The binder covers a patch of loops and an adjoining helical stretch on a DUF4313 domain-containing protein from Bacteroidales. This surface mixes aromatic and aliphatic side chains with positively charged ones, and the 88-residue minibinder lays its first two helices across it. All structures and outcomes here are computational predictions, judged at the interface rather than measured.

The target sequence: MIMAKKVIKVGGCKFILLRWRDKWVFPLISYYLSGKDSPIYFALFSWNLKEGKFVRETTVTINFPKKPRGFCCQFVDTQNNGSSIIDWLVDNGFGLETKRSVTSGLTSYPEFYFVGGVNFHKYRRFCDDHPEISKFLRI

The starting binder: GIDPELEMEKMARGLVSLLKGNLGDVKLAEKMVKSITAAYIVLMELNNVKPDKEFVKALKEALKIVKKSGDIEKAIEKLKKKYPKFFQ

This is the structural model for those sequences.
């Protein structure tokens, strides 16, 4: 299935938005401060016309700095996002699910290999090339 | 900028880790190798770096080994022996 795309222009930058549920979102890729090997942070932001800023819709990843994590992998917060977020990540080319998980309390969080995703690198490069996009984020 | 040597190391180590974590699923292993190969090439192109020809050859050979092996653990060992520069 070909996923829908939408282009918006904000501050002279073209943002390619993806369809997530009933919303147009921009995948923001960054890194958590704590944990080995720069753990990946992945969040979805939508454009708020009234405020002229992107608003975080959800944080896709969840970080456990002291728990084992596969090299270049990160855990996905399926508790808050539902298991369908894994399908969304795969369908949009952000990587592959491993068969590993981590348990925290009563909840199990699946591991995801982002570095194997073509679109992960495209959005990571965009985020790296445009540090000024922080001006447009409501965090 | 990126460090191309470091990115190759990340991709190679990531592939071995993924294959080890998913033993017994040859179709998924094929998908993993194909996906990492495409991601490596795109990453190099995005950063105006020519992909390392020997590494690309190793990734293409990894796909052949995974397809023919039927035993992912043995496929990993073949890769480490044939391409020790990248896999270990």
């Amino acid at each position: 299935m070909i996923m829908a795309k939408k282009v918006i222009k904000v501050g002279g930058c073209k943002f390619i938005l993806l369809r997530w549920r009933d919303k147009w979102v921009f995948p923001l890729i960054s890194y958590y401060l704590s944990g080995k090997d720069s753990p990946i942070y992945f969040a979805l932001f939508s454009w708020n016309l009234k405020e002229g800023k992107f608003v975080r819709e959800t944080t896709v990843t969840i970080n456990f700095p002291k728990k084992p994590r596969g090299f270049c992998c990160q855990f996905v917060d399926t508790q808050n996002n539902g298991s369908s977020i894994i399908d969304w990540l795969v369908d949009n080319g952000f990587g592959l699910e491993t068969k590993r998980s981590v348990t925290s309390g009563l909840t199990s969080y699946p591991e995801f290999y982002f570095v194997g995703g073509v679109n992960f690198h495209k959005y990571r490069r965009f985020c790296d090339d445009h540090p000024e996009i922080s001006k447009f984020l409501r965090i | 900028g990126i460090d191309p040597e470091l990115e190759m190391e990340k991709m190679a180590r990531g592939l071995v880790s993924l294959l080890k974590g998913n033993l017994g699923d040859v179709k998924l292993a094929e998908k993993m190798v194909k996906s990492i190969t495409a991601a490596y090439i795109v990453l190099m192109e995005l950063n105006n770096v020519k992909p390392d020809k020997e590494f690309v050859k190793a990734l293409k050979e990894a796909l052949k080994i995974v397809k023919k092996s039927g035993d992912i653990e043995k496929a990993i060992e073949k890769l480490k022996k044939k391409y020790p520069k990248f896999f270990q």

Each variant mutates the incumbent, the best binder so far.

## p.Val42Ile

Binder Val42, in helix 2, rests against target Val118 and Lys122. What is the expected effect of p.Val42Ile? It is expected to diminish binding, so valine stays. Isoleucine meets the same partners, and the contacts do not explain the loss, though its extra carbon may fit awkwardly.

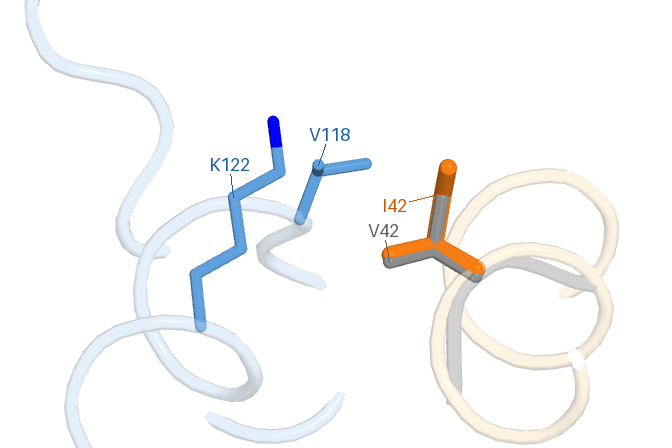
The p.Val42Ile site beside target Val118 and Lys122, with the old side chain gray, the new one orange and target residues blue. Here and below, any dashes link polar atoms that lie close in one sampled model; some don't hold up in repeat predictions, and the text doesn't count them.

## p.Asn22Glu

Asn22, in a binder loop, lies against target Lys99 and hydrogen-bonds to its backbone. Does p.Asn22Glu leave binding unchanged? No, predicted binding goes down, and the incumbent stands. Glutamate keeps both interactions, leaving the cause unclear. A negative charge near a lysine is evidently no automatic gain.

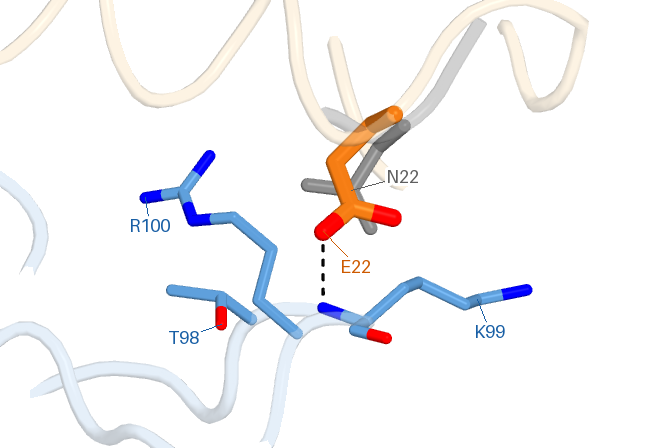
The p.Asn22Glu site with target Thr98, Lys99 and Arg100.

## p.Leu46Trp

In binder helix 2, Leu46 touches target His121 and Lys122, while its backbone hydrogen-bonds to target Arg125. Is p.Leu46Trp likely to hurt the interaction? Yes, it is predicted to hurt badly, and is dropped. The variant cannot be placed reliably on the target, perhaps because tryptophan is too bulky here.

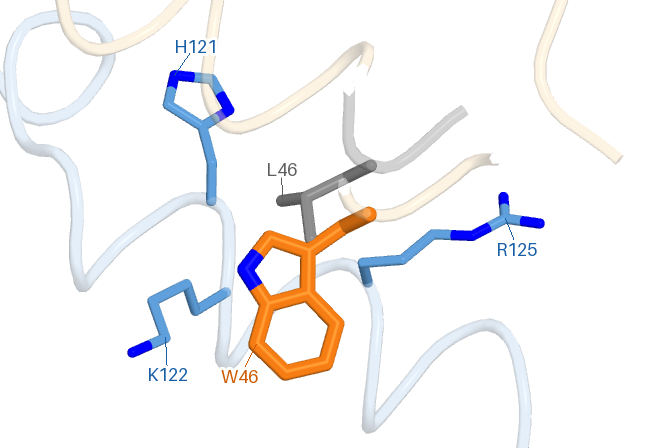
The p.Leu46Trp site with target His121, Lys122 and Arg125.

## p.Asn22Lys

Binder loop residue Asn22 contacts target Lys99 and bonds to its backbone. Does p.Asn22Lys leave binding intact? Yes, modelled binding is essentially untouched, and asparagine stays. Lysine still leans on Lys99 but loses the hydrogen bond, suggesting that this bond contributes little.

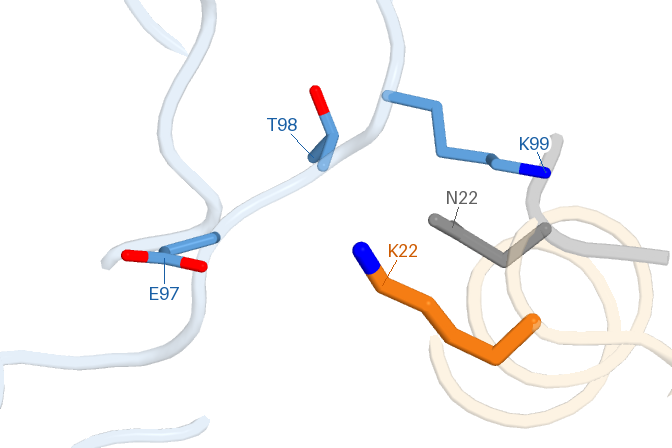
The p.Asn22Lys site with target Glu97, Thr98 and Lys99.

## p.Ser17Met

Ser17, in binder helix 1, hydrogen-bonds to target Arg100. How would you sum up the consequence of p.Ser17Met? Enhanced predicted binding, and a new incumbent. Methionine gives up the bond but reaches target Gly70, Cys73, Arg100 and Tyr113, while binder Asn22 stops packing against target Lys99. The long, flexible, nonpolar side chain probably buries surface that serine cannot reach.

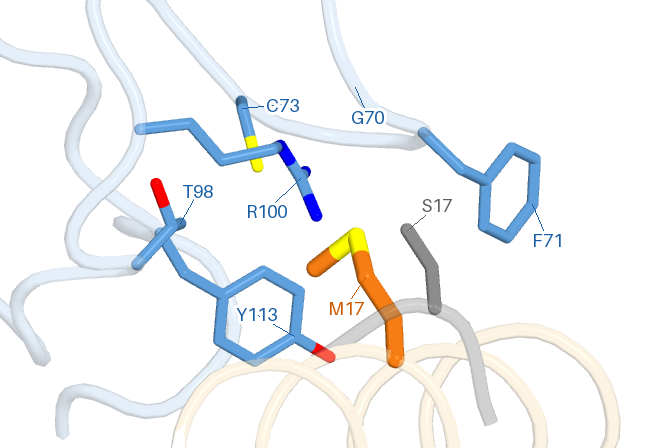
The p.Ser17Met site with target Gly70, Phe71, Cys73, Thr98, Arg100 and Tyr113.

## p.Glu73Gln

Binder Glu73, in helix 4, has no lasting contact with the target. What should we expect of p.Glu73Gln? No appreciable effect on predicted binding, so the incumbent remains. Glutamine finds no partner either, which presumably explains why removing the charge matters so little.

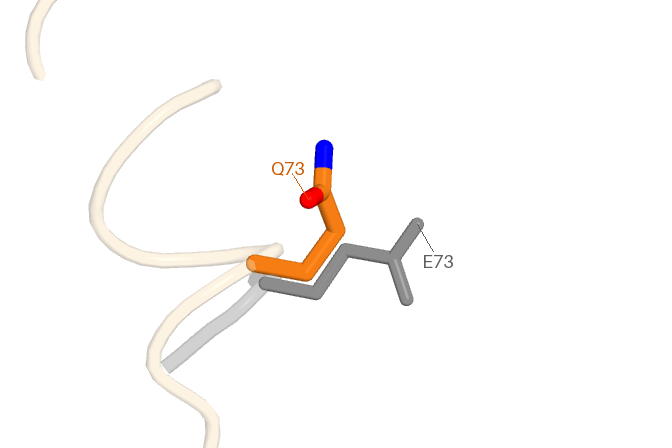
The p.Glu73Gln site, with no target residue near enough to draw.

## p.Met11Phe/p.Leu43Asn

Met11 in binder helix 1 touches target Val115, and Leu43 in binder helix 2 touches target His121. Does p.Met11Phe/p.Leu43Asn leave binding unchanged? No, computed binding goes up, and both mutations join Met17 in the incumbent.

Phe11 spans Val115 and His121, while Asn43 stays against His121 and hydrogen-bonds to it and to target Arg124. Elsewhere, binder Ile36 gains target Leu96, binder Ala39 gains target Gly117 and Val118, and binder Met17 loses target Gly70. Aromatic packing and polar bonding around His121 may both help, but neither mutation can be credited alone.

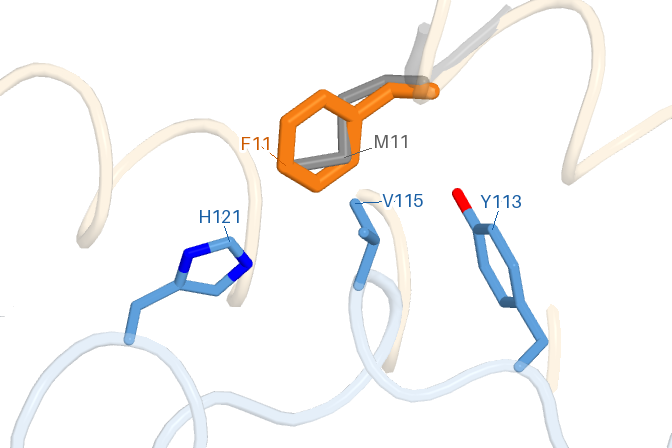
The p.Met11Phe site with target Tyr113, Val115 and His121.

## p.Ala58Ser

Ala58, in binder helix 3, makes no consistent target contact. Is p.Ala58Ser likely to hurt? Yes, it is predicted to weaken binding, so alanine stays. Serine does not engage the target either, and binder Met17 regains target Gly70, so the contacts offer no explanation. Serine's lower preference for helices might unsettle the fold.

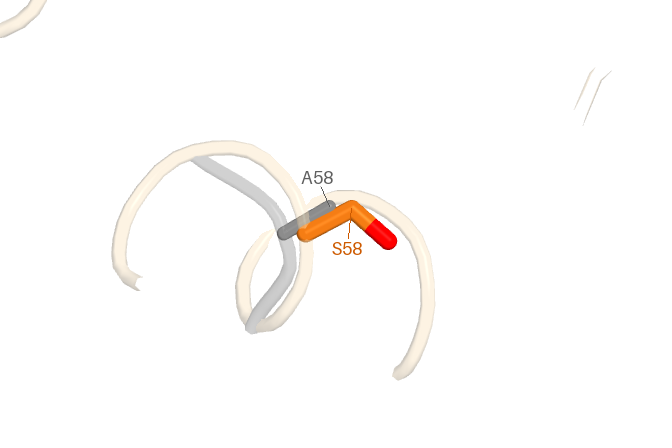
The p.Ala58Ser site, with no target residue within drawing range.

## p.Gly21Ala/p.Asn43Tyr

Gly21 in binder helix 1 grazes target Thr98 and Lys99, while Asn43 in helix 2 hydrogen-bonds to target His121 and Arg124. Does p.Gly21Ala/p.Asn43Tyr leave binding intact? No, it severely impairs modelled binding, and the incumbent holds. Ala21 remains marginal, and Tyr43 lies against His121 without either hydrogen bond. Binder Ala39 also loses target Val118. The missing bonds are a plausible cause, although this pair alone cannot assign blame.

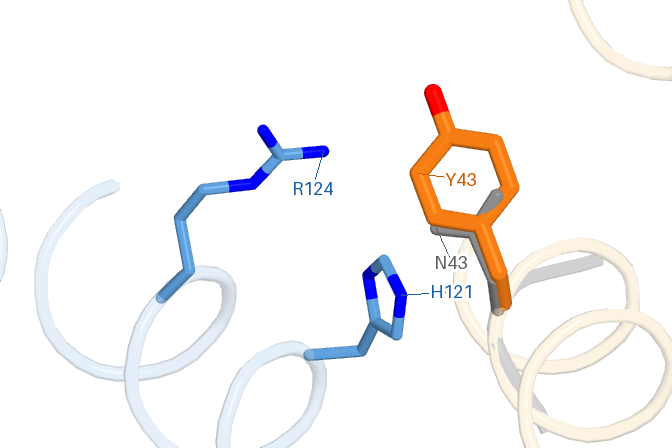
The p.Asn43Tyr site with target His121 and Arg124.

## p.Ala39Leu/p.Leu46Ala

In binder helix 2, Ala39 sits against target Gly116, Gly117 and Val118, and Leu46 against target His121, Lys122 and Arg125. What, in brief, follows from p.Ala39Leu/p.Leu46Ala? Greatly reduced predicted binding, and neither mutation is kept. No dependable arrangement of the complex emerges. Leucine may crowd the target's glycines, alanine may leave a gap at 46, or both.

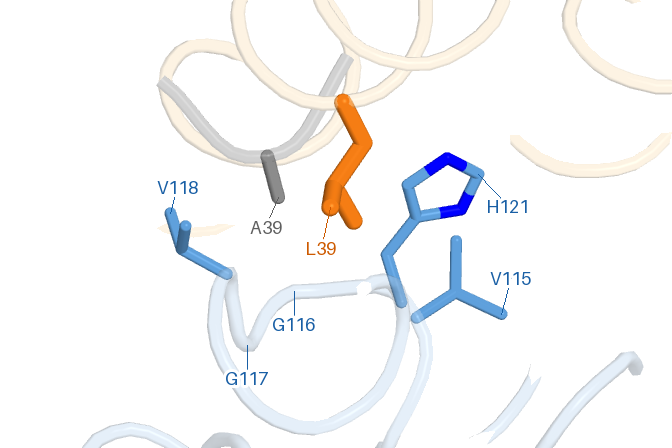
The p.Ala39Leu site with target Val115, Gly116, Gly117, Val118 and His121.

## p.Met32Ala/p.Lys60Glu

Met32 in binder helix 2 meets target Leu96, whereas Lys60 in binder helix 3 has no regular target partner. What is the expected effect of p.Met32Ala/p.Lys60Glu? Binding is expected to stay about level, so the incumbent remains. Ala32 only brushes Leu96, binder Ile36 loses it, and Glu60 stays unengaged. This packing seems dispensable, unless the mutations offset each other.

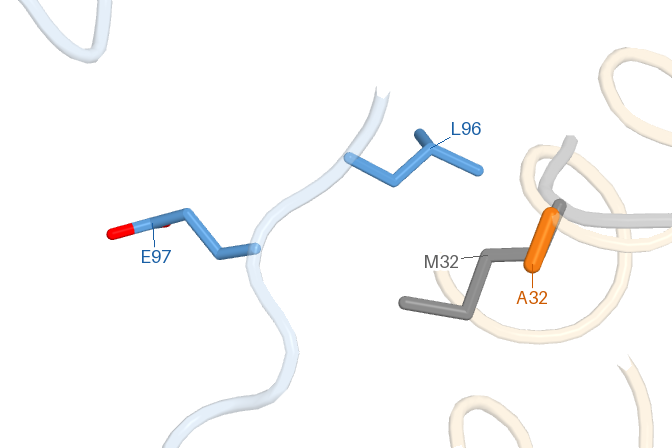
The p.Met32Ala site with target Leu96 and Glu97.

## p.Met17Ser

Met17, in binder helix 1, now nestles against target Cys73, Thr98, Arg100 and Tyr113. Does p.Met17Ser leave binding unchanged? No, predicted binding falls sharply, and methionine stays. Serine recovers its hydrogen bond to Arg100 but forfeits the packing, and binder Leu46 no longer rests on target Arg125. Both directions of this swap suggest that filling the site is worth more than that bond.

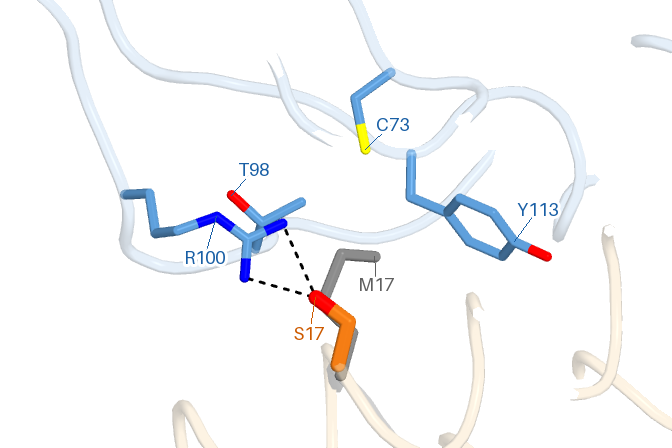
The p.Met17Ser site with target Cys73, Thr98, Arg100 and Tyr113.

## p.Leu6Tyr

Leu6, early in binder helix 1, scarcely reaches target Phe71. Is p.Leu6Tyr likely to harm the interaction? No, it is predicted to stay much the same, and leucine is retained. Tyrosine does settle against Phe71, but perhaps this peripheral contact is too exposed to add much.

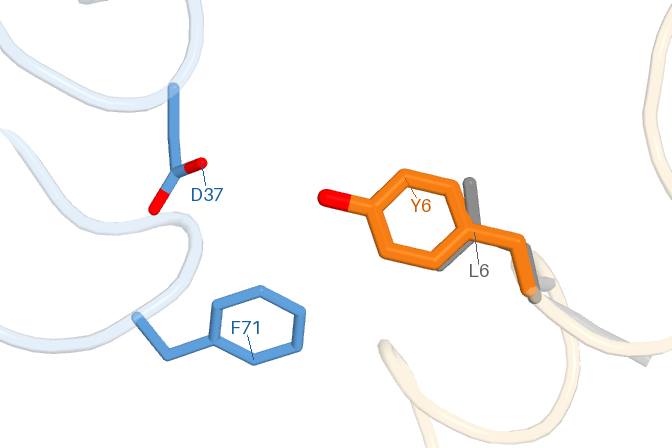
The p.Leu6Tyr site with target Asp37 and Phe71.

## p.Gly21Ala

Gly21, in binder helix 1, skims target Thr98 and Lys99. Does p.Gly21Ala alone leave binding intact? Yes, computed binding hardly moves, and the incumbent stands. The added methyl group meets Lys99 without evident benefit. This points to p.Asn43Tyr as the likely source of the earlier pair's large loss.

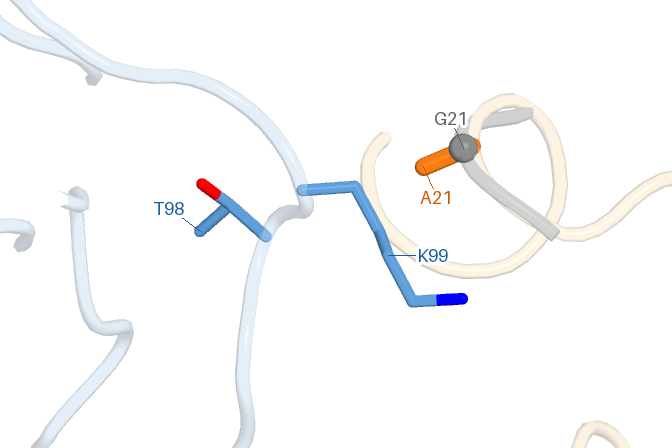
The p.Gly21Ala site with target Thr98 and Lys99.

## p.Lys20Glu/p.Gly21Ala

In binder helix 1, Lys20 has no persistent target contact, and Gly21 just reaches target Thr98 and Lys99. How would you summarise p.Lys20Glu/p.Gly21Ala? Essentially unaltered predicted binding, with neither mutation carried forward. Glu20 finds no partner and Ala21 makes only glancing contact, so the reversed charge probably lies outside the interface.

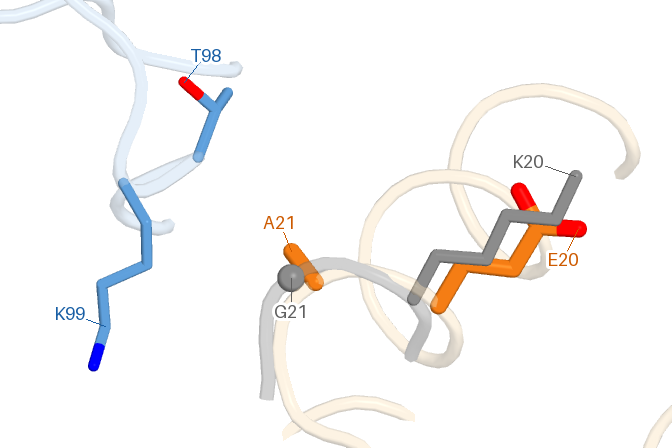
The p.Lys20Glu/p.Gly21Ala sites with target Thr98 and Lys99.

## p.Arg13Asp/p.Leu18Met

Also in binder helix 1, Arg13 lies against target Phe71, and Leu18 against target Leu96, Thr98 and Tyr113. What effect should p.Arg13Asp/p.Leu18Met have? Little change in binding is expected, and the incumbent stays. The shorter Asp13 nearly loses Phe71, while Met18 keeps leucine's partners and adds target Glu97. Both mutations may be neutral, or a loss and a gain may cancel.

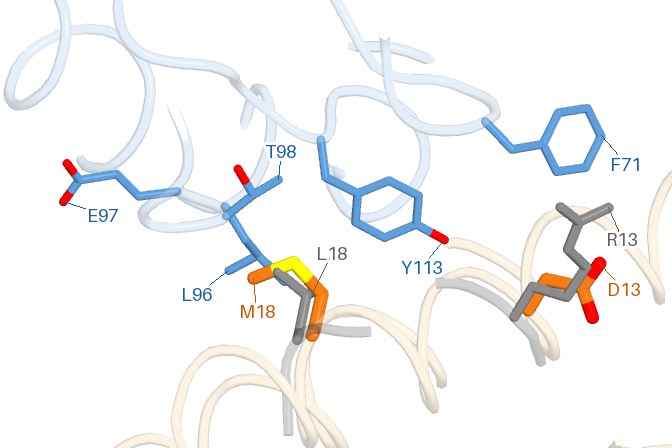
The p.Arg13Asp/p.Leu18Met sites with target Phe71, Leu96, Glu97, Thr98 and Tyr113.

## p.Leu6Phe

Binder Leu6, in helix 1, has only faint contact with target Phe71. Does p.Leu6Phe leave binding unchanged? Yes, modelled binding is about the same, so leucine stays. Like tyrosine, phenylalanine rests on Phe71, again suggesting that an extra ring at this edge earns little.

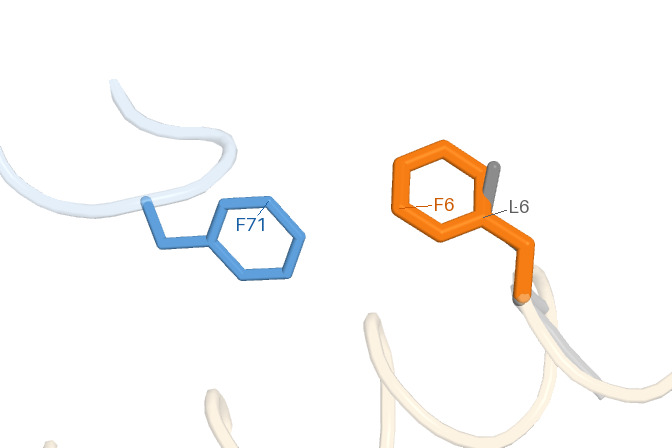
The p.Leu6Phe site with target Phe71.

## What the target wants

The best design overall carries p.Met11Phe/p.Ser17Met/p.Leu43Asn. It is predicted to bind far better than the starting binder, and its interface is modelled with confidence.

Its sequence: GIDPELEMEKFARGLVMLLKGNLGDVKLAEKMVKSITAAYIVNMELNNVKPDKEFVKALKEALKIVKKSGDIEKAIEKLKKKYPKFFQ

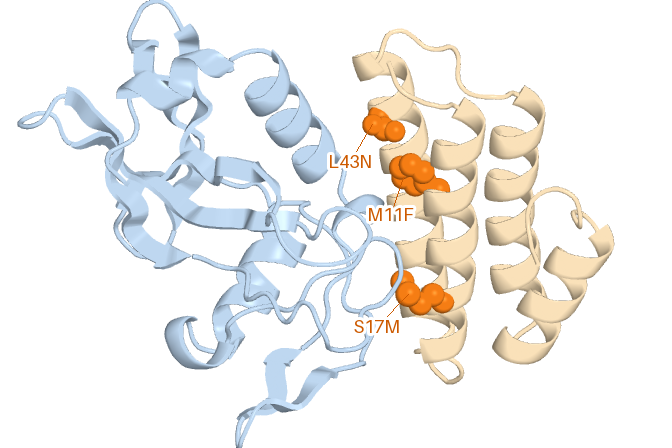
The whole final complex, with the target pale blue, the binder pale orange and side chains that differ from the start as orange spheres.

On binder helix 1, the predictions favor a long nonpolar side chain at 17, where methionine covers target Cys73, Thr98, Arg100 and Tyr113. Around target His121, they favor an aromatic ring at binder position 11 together with a compact hydrogen-bonding residue at 43, which also reaches target Arg124. Along binder helix 2, they support keeping small Ala39 against the target's glycines and aliphatic Val42 and Leu46 against its helical stretch, although the evidence for Ala39 comes only from a paired mutation.

The predictions argue against serine at binder position 17 or 58, glutamate at 22, isoleucine at 42, tryptophan at 46, probably tyrosine at 43, and leucine at 39 combined with alanine at 46. Added contacts from positions 6 and 21 bring no clear reward. Overall, they favor filling the site beside target Tyr113 and supplying polar partners for His121 and Arg124, without adding bulk to the contact face of binder helix 2.